A nanobody against ribosomal protein L23

Let's begin with a leucine. It sits near the end of a helix in our target, the 50S ribosomal protein L23 from Katanobacteria, and our starting nanobody gathers around it, meeting both its greasy side chain and its polar backbone. Every structure and outcome here comes from computation, and none has been measured.

The target, possibly one domain of the protein, reads: MIQKPIISEKSMRLATEQVYMFEVSIDSNKKTIANDIESLYGVKPSAVRVQKRIGKSKRVLRAKKTRQTKTRKFAYVVVPKGKSIPGFDKVLEVDETENNES

The starting nanobody reads: EVQLVESGGGLVQAGGSLRLSCVASGIIISNHNLAWYRQPPGNERDWVATIIEDLTFYADSVKGRFTVSRDNAKNTLYLQMNSLEPEDTATYYCWDDNNRIWGQGTLVTVSS

Computed backbone of the complex, before any changes:
């Protein structure tokens, strides 16, 4: 299941190369993600790659506690040339606050 | 039982406006990924608009004329259609991607 598009400088650059980054539910696979993209954007992907980010234990908070960060899953969706997923080329002007240009 | 029911379709003259509703029952759709599709007579179902949280997305053919929105209190998805053209004639369906269900559709006919 698609949870949200990932909008960042890196993902915007990927979008210019026909690759779109999304956060997806842990139980998603390439097939379900491809179906979701087609259903939600009307674009059939040519490829989908998934990446799982494993949660980490954090013990260093001096205050009082140990916490484990949540495991997350991401999808890189490739669309054919001549097609695009809307929202990656329009929304990006609002990220002036990220300010991580070197 | 989970259902989506579209309403608000009908016959309207070109240049007119119409608002479609899609009411969900058996589920809460406020956090769901939702879409509108349309199927012109004798053609395939075409994507029209999508709403994910507070982000909206539109097909080029309807951008600037159609607005998708939702009302969480009424558990309802809306499609406001303005400046209607004969090419907008179709059966309109709502889609809940979280549950992967279609509504039954509502017919919109735009006459010249």
């Amino acid at each position: 299941m698609i949870q949200k598009p990932i909008i960042s400088e890196k993902s915007m650059r990927l979008a210019t190369e026909q690759v779109y980054m999304f956060e997806v539910s842990i139980d998603s696979n390439k097939k379900t993600i491809a179906n979701d993209i087609e259903s939600l954007y009307g674009v059939k992907p040519s490829a989908v790659r998934v990446q799982k980010r494993i949660g980490k234990s954090k013990r260093v908070l001096r205050a009082k506690k140990t916490r484990q960060t949540k495991t997350r899953k991401f999808a890189y969706v490739v669309v054919p040339k001549g097609k695009s997923i809307p929202g990656f080329d329009k929304v990006l002007e609002v990220d002036e606050t990220e300010n991580n240009e070197s | 039982e989970v259902q989506l029911v579209e309403s608000g379709g009908g016959l309207v003259q070109a240049g007119g406006s119409l608002r479609l509703s899609c009411v969900a029952s058996g589920i809460i759709i406020s956090n769901h990924n939702l879409a509108w599709y349309r199927q012109p007579p004798g053609n395939e179902r075409d994507w029209v608009a999508t709403i994910i949280e507070d982000l909206t997305f539109y097909a080029d053919s309807v951008k600037g004329r159609f607005t998708v929105s939702r009302d969480n209190a009424k558990n309802t998805l809306y499609l406001q259609m303005n400046s209607l053209e004969p090419e907008d004639t179709a059966t309109y369906y709502c889609w809940d991607d979280n549950n992967r269900i279609w509504g039954q559709g509502t017919l919109v006919t735009v006459s010249s």

Numbering is sequential along each chain, without an antibody scheme. Our leucine is the target's Leu40, and the nanobody's Asn33, Trp47, Thr50 and Asp97 all rest against it. Trp47 and Thr50 also hydrogen-bond to its backbone. The nanobody's Tyr37 bonds to the backbone of the target's Glu38 and Ser39, and its Trp95 leans on Ser39.

Each round edits the nanobody and compares the result with the parent sequence, meaning the best design so far.

We start in CDR1. Were the binder to take on N33R, the predicted result would be a large loss of binding. Asn33 hydrogen-bonds to the backbone of the target's Ile2 while resting on Leu40. With arginine, no reliable arrangement of the complex emerges. A long, charged side chain probably fits poorly where a short amide reaches the backbone.

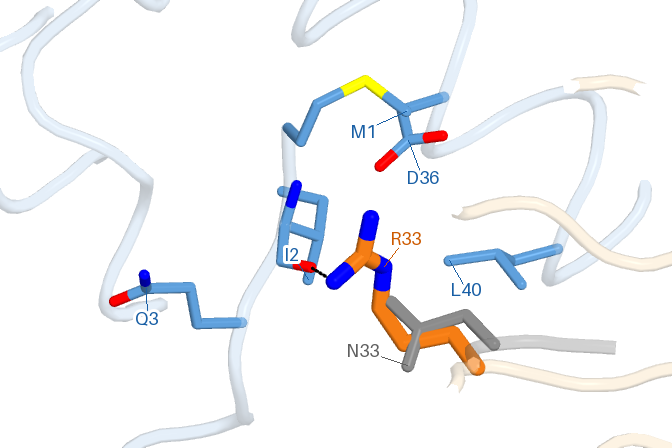
N33R near the target's Ile2 and Leu40, with the old side chain gray, the new one orange and target residues blue. Here and below, any dashes link polar atoms that lie close in one sampled model; the description keeps to bonds found in a majority of the models.

The complex formed with the binder bearing Y58G is likely no different in strength from the parent's. Tyr58, in CDR2, makes no consistent contact, and glycine only grazes the target's Pro86. The neighboring Phe57 gains contact with the target's Pro5, without evident benefit. The tyrosine ring seems dispensable for binding, but the parent sequence stands.

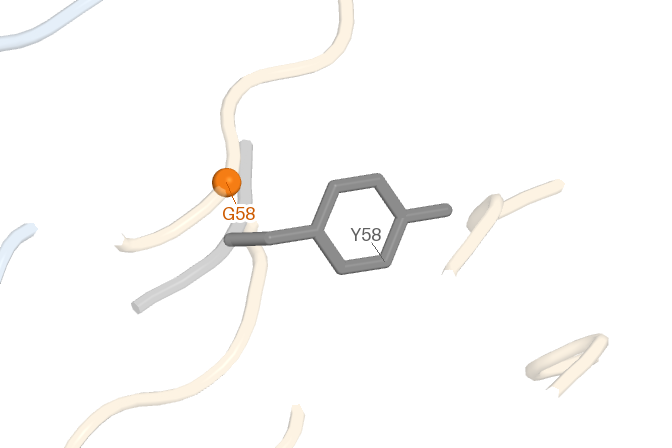
Y58G, with no target residue near enough to be drawn.

Under F57D, the interface is predicted to become much weaker. Phe57, also in CDR2, lies against the target's Tyr41, Pro86 and Gly87, and the aspartate version has no dependable binding position. Putting a charge on this largely nonpolar patch would mean shedding water with little in return, which may explain the loss.

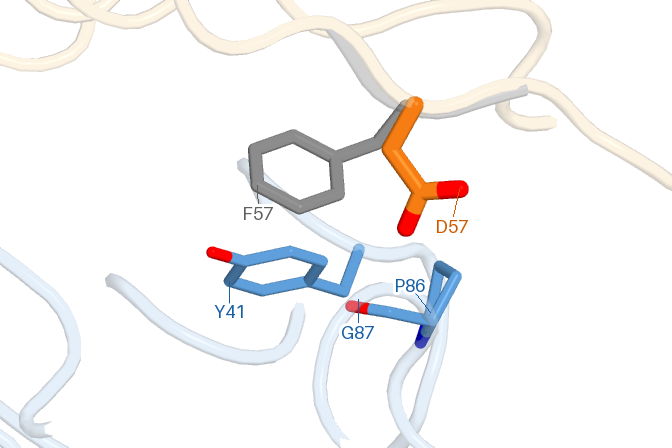
F57D, laid onto the earlier design's pose, beside the target's Tyr41, Pro86 and Gly87.

Against the target, the N98T form is expected to perform worse than the parent sequence. Asn98, in CDR3, rests on the target's Met1, and with threonine the model cannot place the nanobody with assurance. Threonine branches close to the backbone and may lack the reach or shape to cover that methionine.

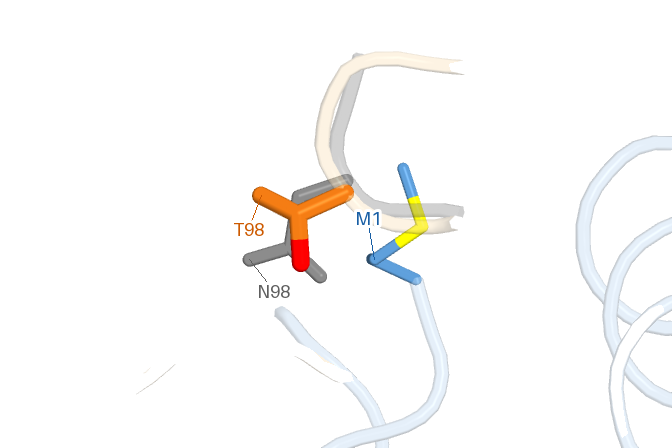
N98T beside the target's Met1.

If F57L is introduced, the computed verdict for binding is severe impairment. The phenylalanine's contacts with the target's Tyr41, Pro86 and Gly87 give way to an uncertain complex. Leucine is hydrophobic too, so greasiness alone is evidently insufficient, and shape probably matters.

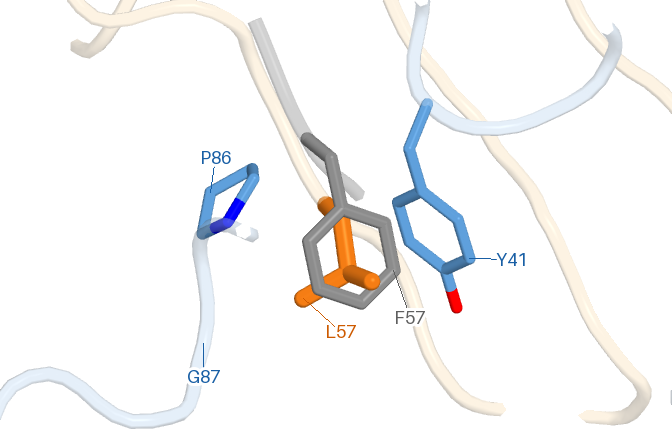
F57L beside the target's Tyr41, Pro86 and Gly87.

Were the binder to take on N98H, we would expect improved binding. Histidine rests on the target's Met1, just as asparagine does, so a change of partner cannot explain the gain. Its flat ring may offer the flexible methionine a broader surface than either asparagine or threonine. N98H enters the parent sequence.

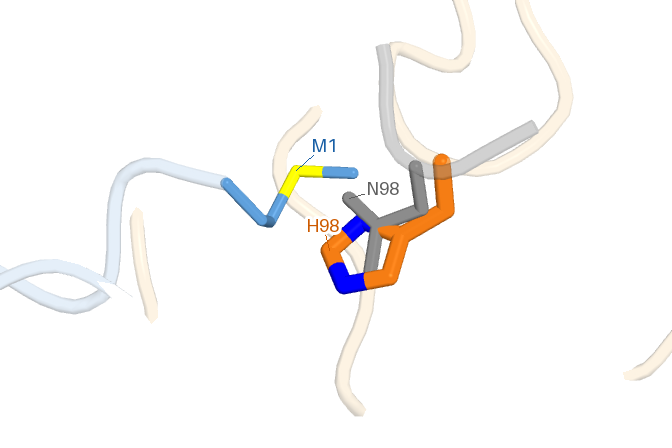
N98H next to the target's Met1.

The complex with the binder bearing N33T is likely far looser than with the new parent. Asn33's hydrogen bond to the target's Ile2 and its contact with Leu40 are again at stake, and no convincing complex forms in the model. Threonine is small and polar, but its hydroxyl may fall short of the backbone that the amide reaches.

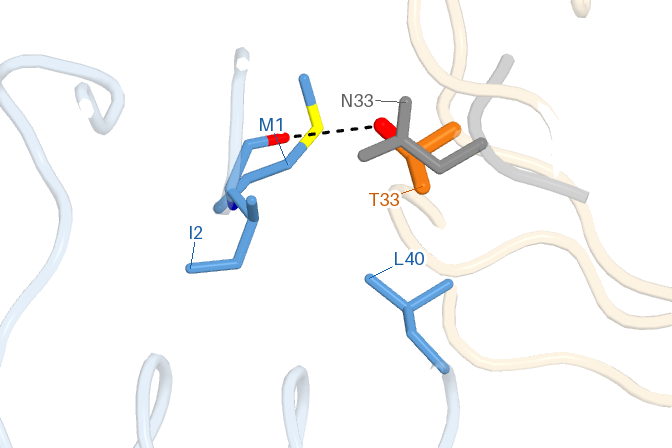
N33T among the target's Met1, Ile2 and Leu40.

Under I52V and D97G together, the modelled interface becomes much weaker. Ile52, in CDR2, brushes the target's Ile2, Gln3, Lys4, Leu40 and Tyr41. Asp97, in CDR3, lies on Leu40, close to the like charge of the target's Asp36. The variant finds no settled position. Both edits remove material, and glycine also loosens a loop, but we cannot apportion the blame.

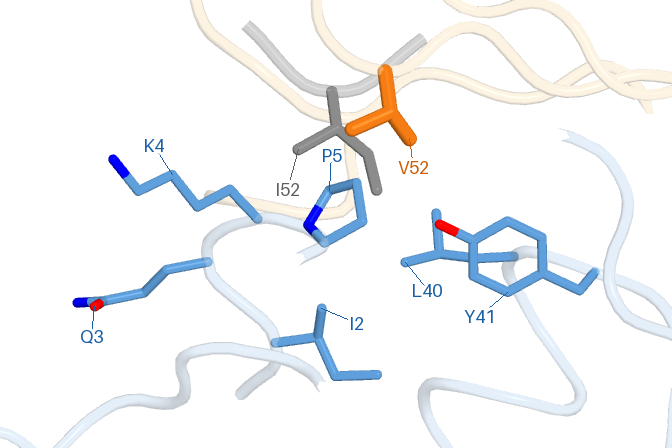
I52V, with the target's Ile2 through Pro5, Leu40 and Tyr41.

Against the target, the form with F57W and D97E is predicted to perform far worse than the parent sequence. In this parent, Phe57 touches the target's Pro5 as well as Tyr41, Pro86 and Gly87. Tryptophan may crowd that patch, while glutamate lengthens residue 97 and keeps a negative charge near the target's Asp36. The variant's placement is unreliable, and either edit could be responsible.

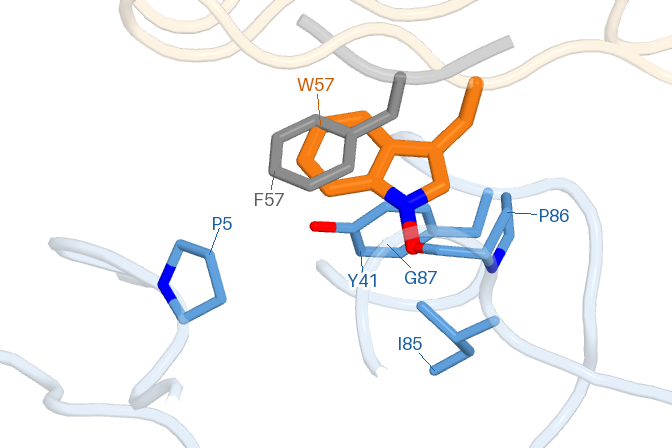
F57W near the target's Pro5, Tyr41, Pro86 and Gly87.

If T50L and D97H are introduced, the predicted verdict is heavy impairment. Thr50, in CDR2, and Asp97 both lean on the target's Leu40, and Thr50 also bonds to its backbone. Leucine has no hydroxyl to offer, and histidine adds bulk nearby. Either could account for the lack of a trustworthy complex.

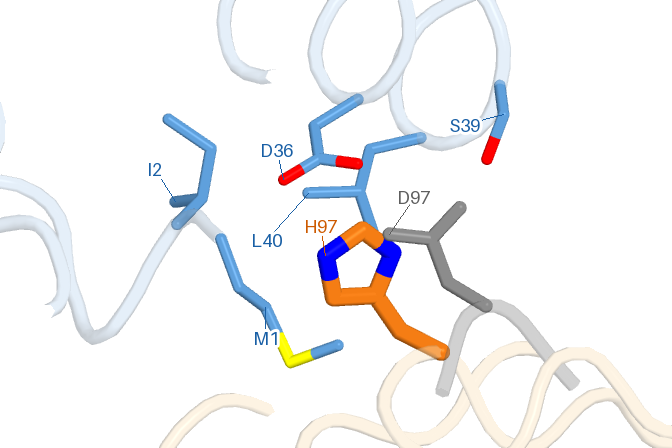
D97H near the target's Asp36, Ser39 and Leu40.

Were the binder to take on N33Q and F57I, a large loss of binding would be expected. Glutamine pushes out the amide that bonds to the target's Ile2, and isoleucine replaces the ring lying on Pro5, Tyr41, Pro86 and Gly87. The model yields no firm arrangement. A need for asparagine's exact length would fit every edit at 33, though this pair cannot establish it.

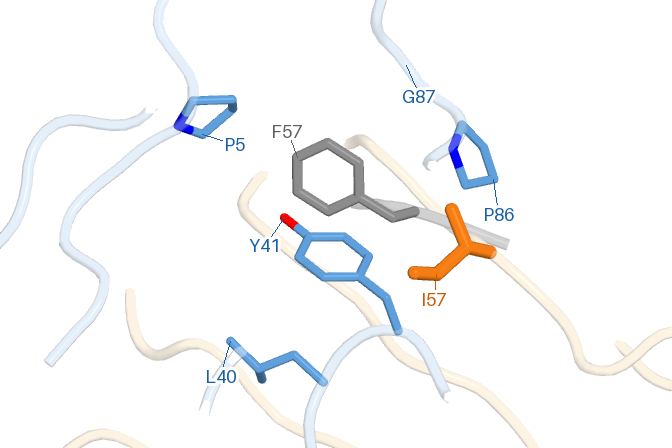
F57I near the target's Pro5, Tyr41, Pro86 and Gly87.

The complex with the binder bearing L55F is likely tighter than with the parent sequence. Leu55, in CDR2, rests on the target's Pro5, and phenylalanine covers both Pro5 and Lys4. Aromatic rings sit well against proline and the carbon stem of lysine, which plausibly outweighs what slips elsewhere: Trp47 leaves the target's Gly42, and Phe57 leaves Gly87. We carry L55F forward.

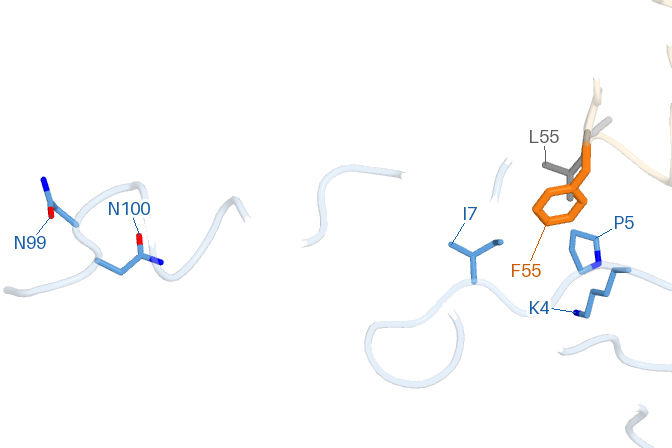
L55F beside the target's Lys4, Pro5 and Ile7.

Under E53R and F57V, the interface is predicted to become stronger. Glu53, in CDR2, only skims the target's Gln3 and Lys4. Arginine hydrogen-bonds to the Gln3 backbone and lies along Lys4, despite their shared positive charge. Valine keeps the target's Tyr41 and Pro86 but gives up Pro5. Meanwhile Ile52 settles onto Tyr41, and Phe55 lets go of Lys4. The new bond and the repacking may both help, and neither edit can claim the credit alone. Both join the parent sequence.

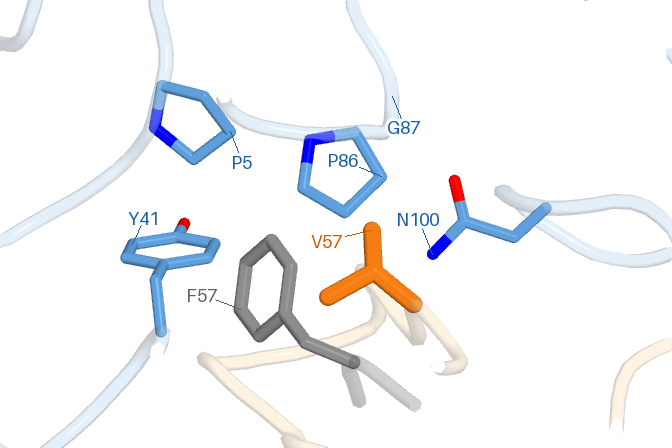
F57V near the target's Pro5, Tyr41 and Pro86.

Against the target, the form with D97N and R100L is expected to perform on a par with the parent sequence. Asn97 stays on the target's Leu40 and replaces a repulsion from Asp36 with a hydrogen bond to it. But Arg100, in CDR3, has a salt bridge to that same aspartate, and leucine makes no lasting contact. Gain and loss may cancel, and neither edit is kept.

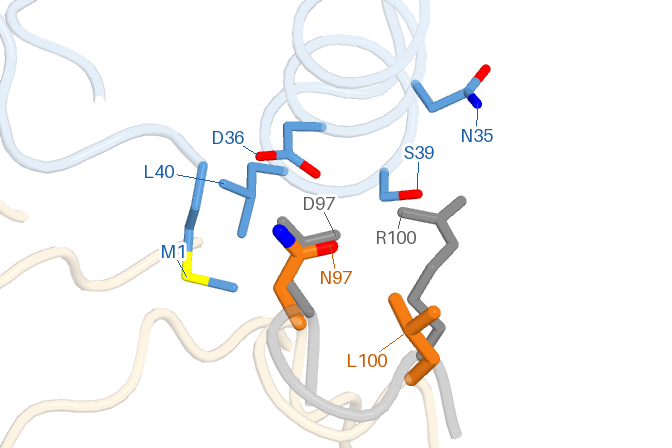
D97N and R100L, with the target's Asn35, Asp36, Ser39 and Leu40.

If V57Y is introduced, the computed verdict is a large impairment of binding. Tyrosine keeps valine's contacts with the target's Tyr41 and Pro86 and even adds Pro5, so the contacts do not explain the drop. Perhaps the bulky ring and its hydroxyl fit poorly now that CDR2 carries Arg53 and Phe55.

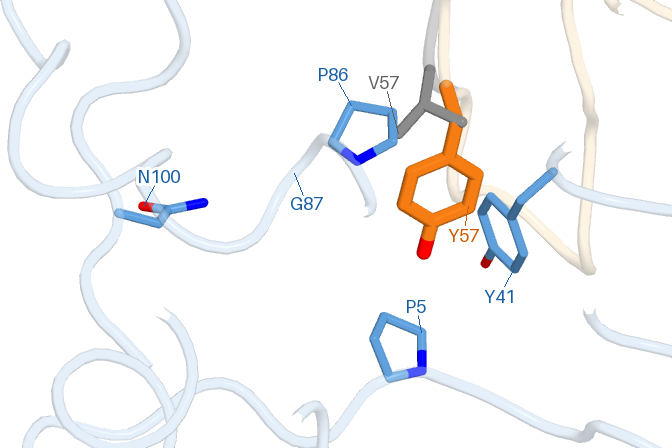
V57Y beside the target's Pro5, Tyr41 and Pro86.

Were the binder to take on D54N, predicted binding would be essentially unchanged. Neither aspartate nor asparagine at this CDR2 position holds a contact with the target, so the charge apparently matters little. We stay with Asp54.

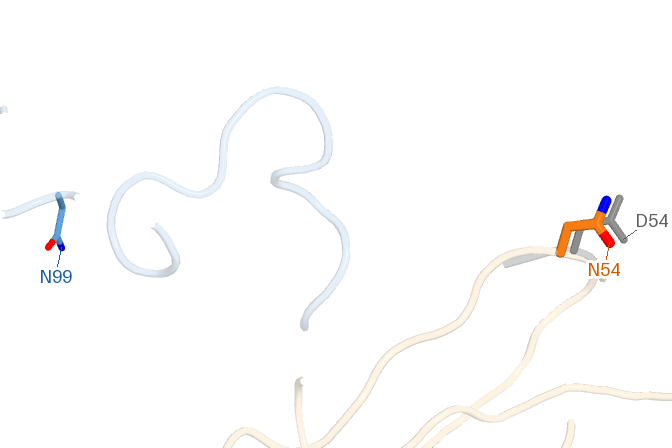
D54N near the target's Asn99.

The complex with the binder bearing V57L is likely much looser than with the parent sequence. Valine touches the target's Tyr41 and Pro86, while leucine keeps only Tyr41. Leucine has now fared badly in two backgrounds, suggesting that its shape, branched farther from the backbone, is a poor match for this patch.

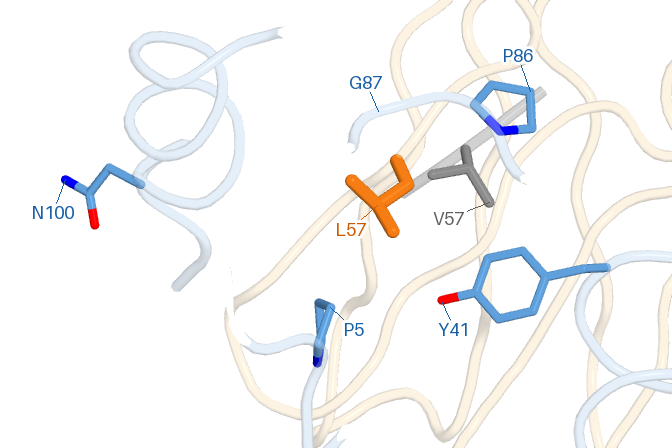
V57L near the target's Tyr41 and Pro86.

Under R53Y, the modelled interface becomes weaker. Arginine's bond to the target's Gln3 backbone and its contact with Lys4 dwindle to a glancing touch on Gln3. Phe55 regains Lys4 without making up the difference. Arginine's reach and hydrogen bonding therefore seem worth the nearby like charge, and it stays.

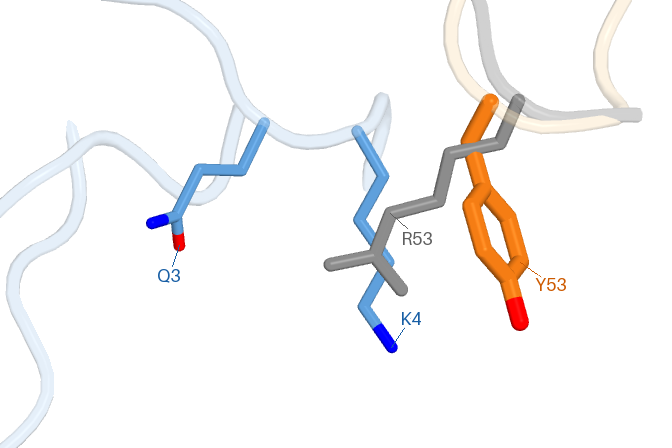
R53Y beside the target's Gln3 and Lys4.

Against the target, the A35Y form is predicted to perform far worse than the parent sequence. Ala35, in CDR1, just brushes the target's Ser39, and with tyrosine the complex has no well-defined arrangement. That light touch probably marks a tight space, where a large ring would hold the target's helix away.

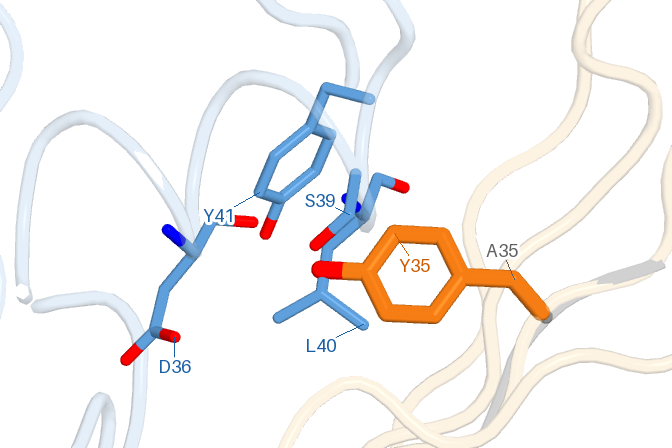
A35Y, laid onto the earlier design's pose, with the target's Asp36, Ser39, Leu40 and Tyr41.

The best design overall thus carries E53R, L55F, F57V and N98H. It is predicted to bind far better than the starting nanobody, and its interface is modelled with confidence.

Its sequence is: EVQLVESGGGLVQAGGSLRLSCVASGIIISNHNLAWYRQPPGNERDWVATIIRDFTVYADSVKGRFTVSRDNAKNTLYLQMNSLEPEDTATYYCWDDHNRIWGQGTLVTVSS

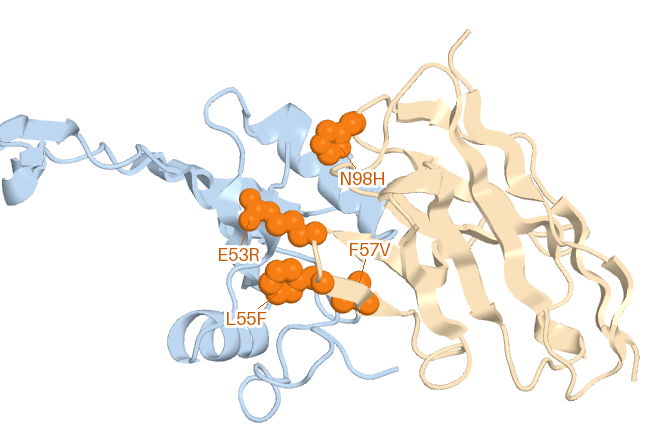
The whole final complex, with the target pale blue, the binder pale orange and the side chains that differ from the start as orange spheres.

So what does this target want? The predictions favor a close fit around its Ser39, Leu40 and Tyr41, with hydrogen bonds to exposed backbone. On the nanobody, that means keeping Asn33 for the target's Ile2, along with Tyr37, Trp47 and Thr50 for the helix end and Trp95 against Ser39. Of these, only Asn33 is tested on its own, so the case for the others rests mainly on their contacts.

Along the target's N-terminal stretch, the predictions favor histidine at nanobody position 98 for Met1, arginine at 53 for Gln3 and Lys4, and phenylalanine at 55 for Pro5. In that company, compact valine suits position 57, meeting Tyr41 and Pro86, with Ile52 also on Tyr41. The target's Asp36 seems to want a polar partner, either Arg100 or, about equally, Asn97 with leucine at 100.

They disfavor arginine or threonine at 33, a large ring at 35, tyrosine at 53, threonine at 98, and aspartate, leucine or tyrosine at 57. Above all, they favor side chains shaped for their place, since an added contact can still come with weaker predicted binding.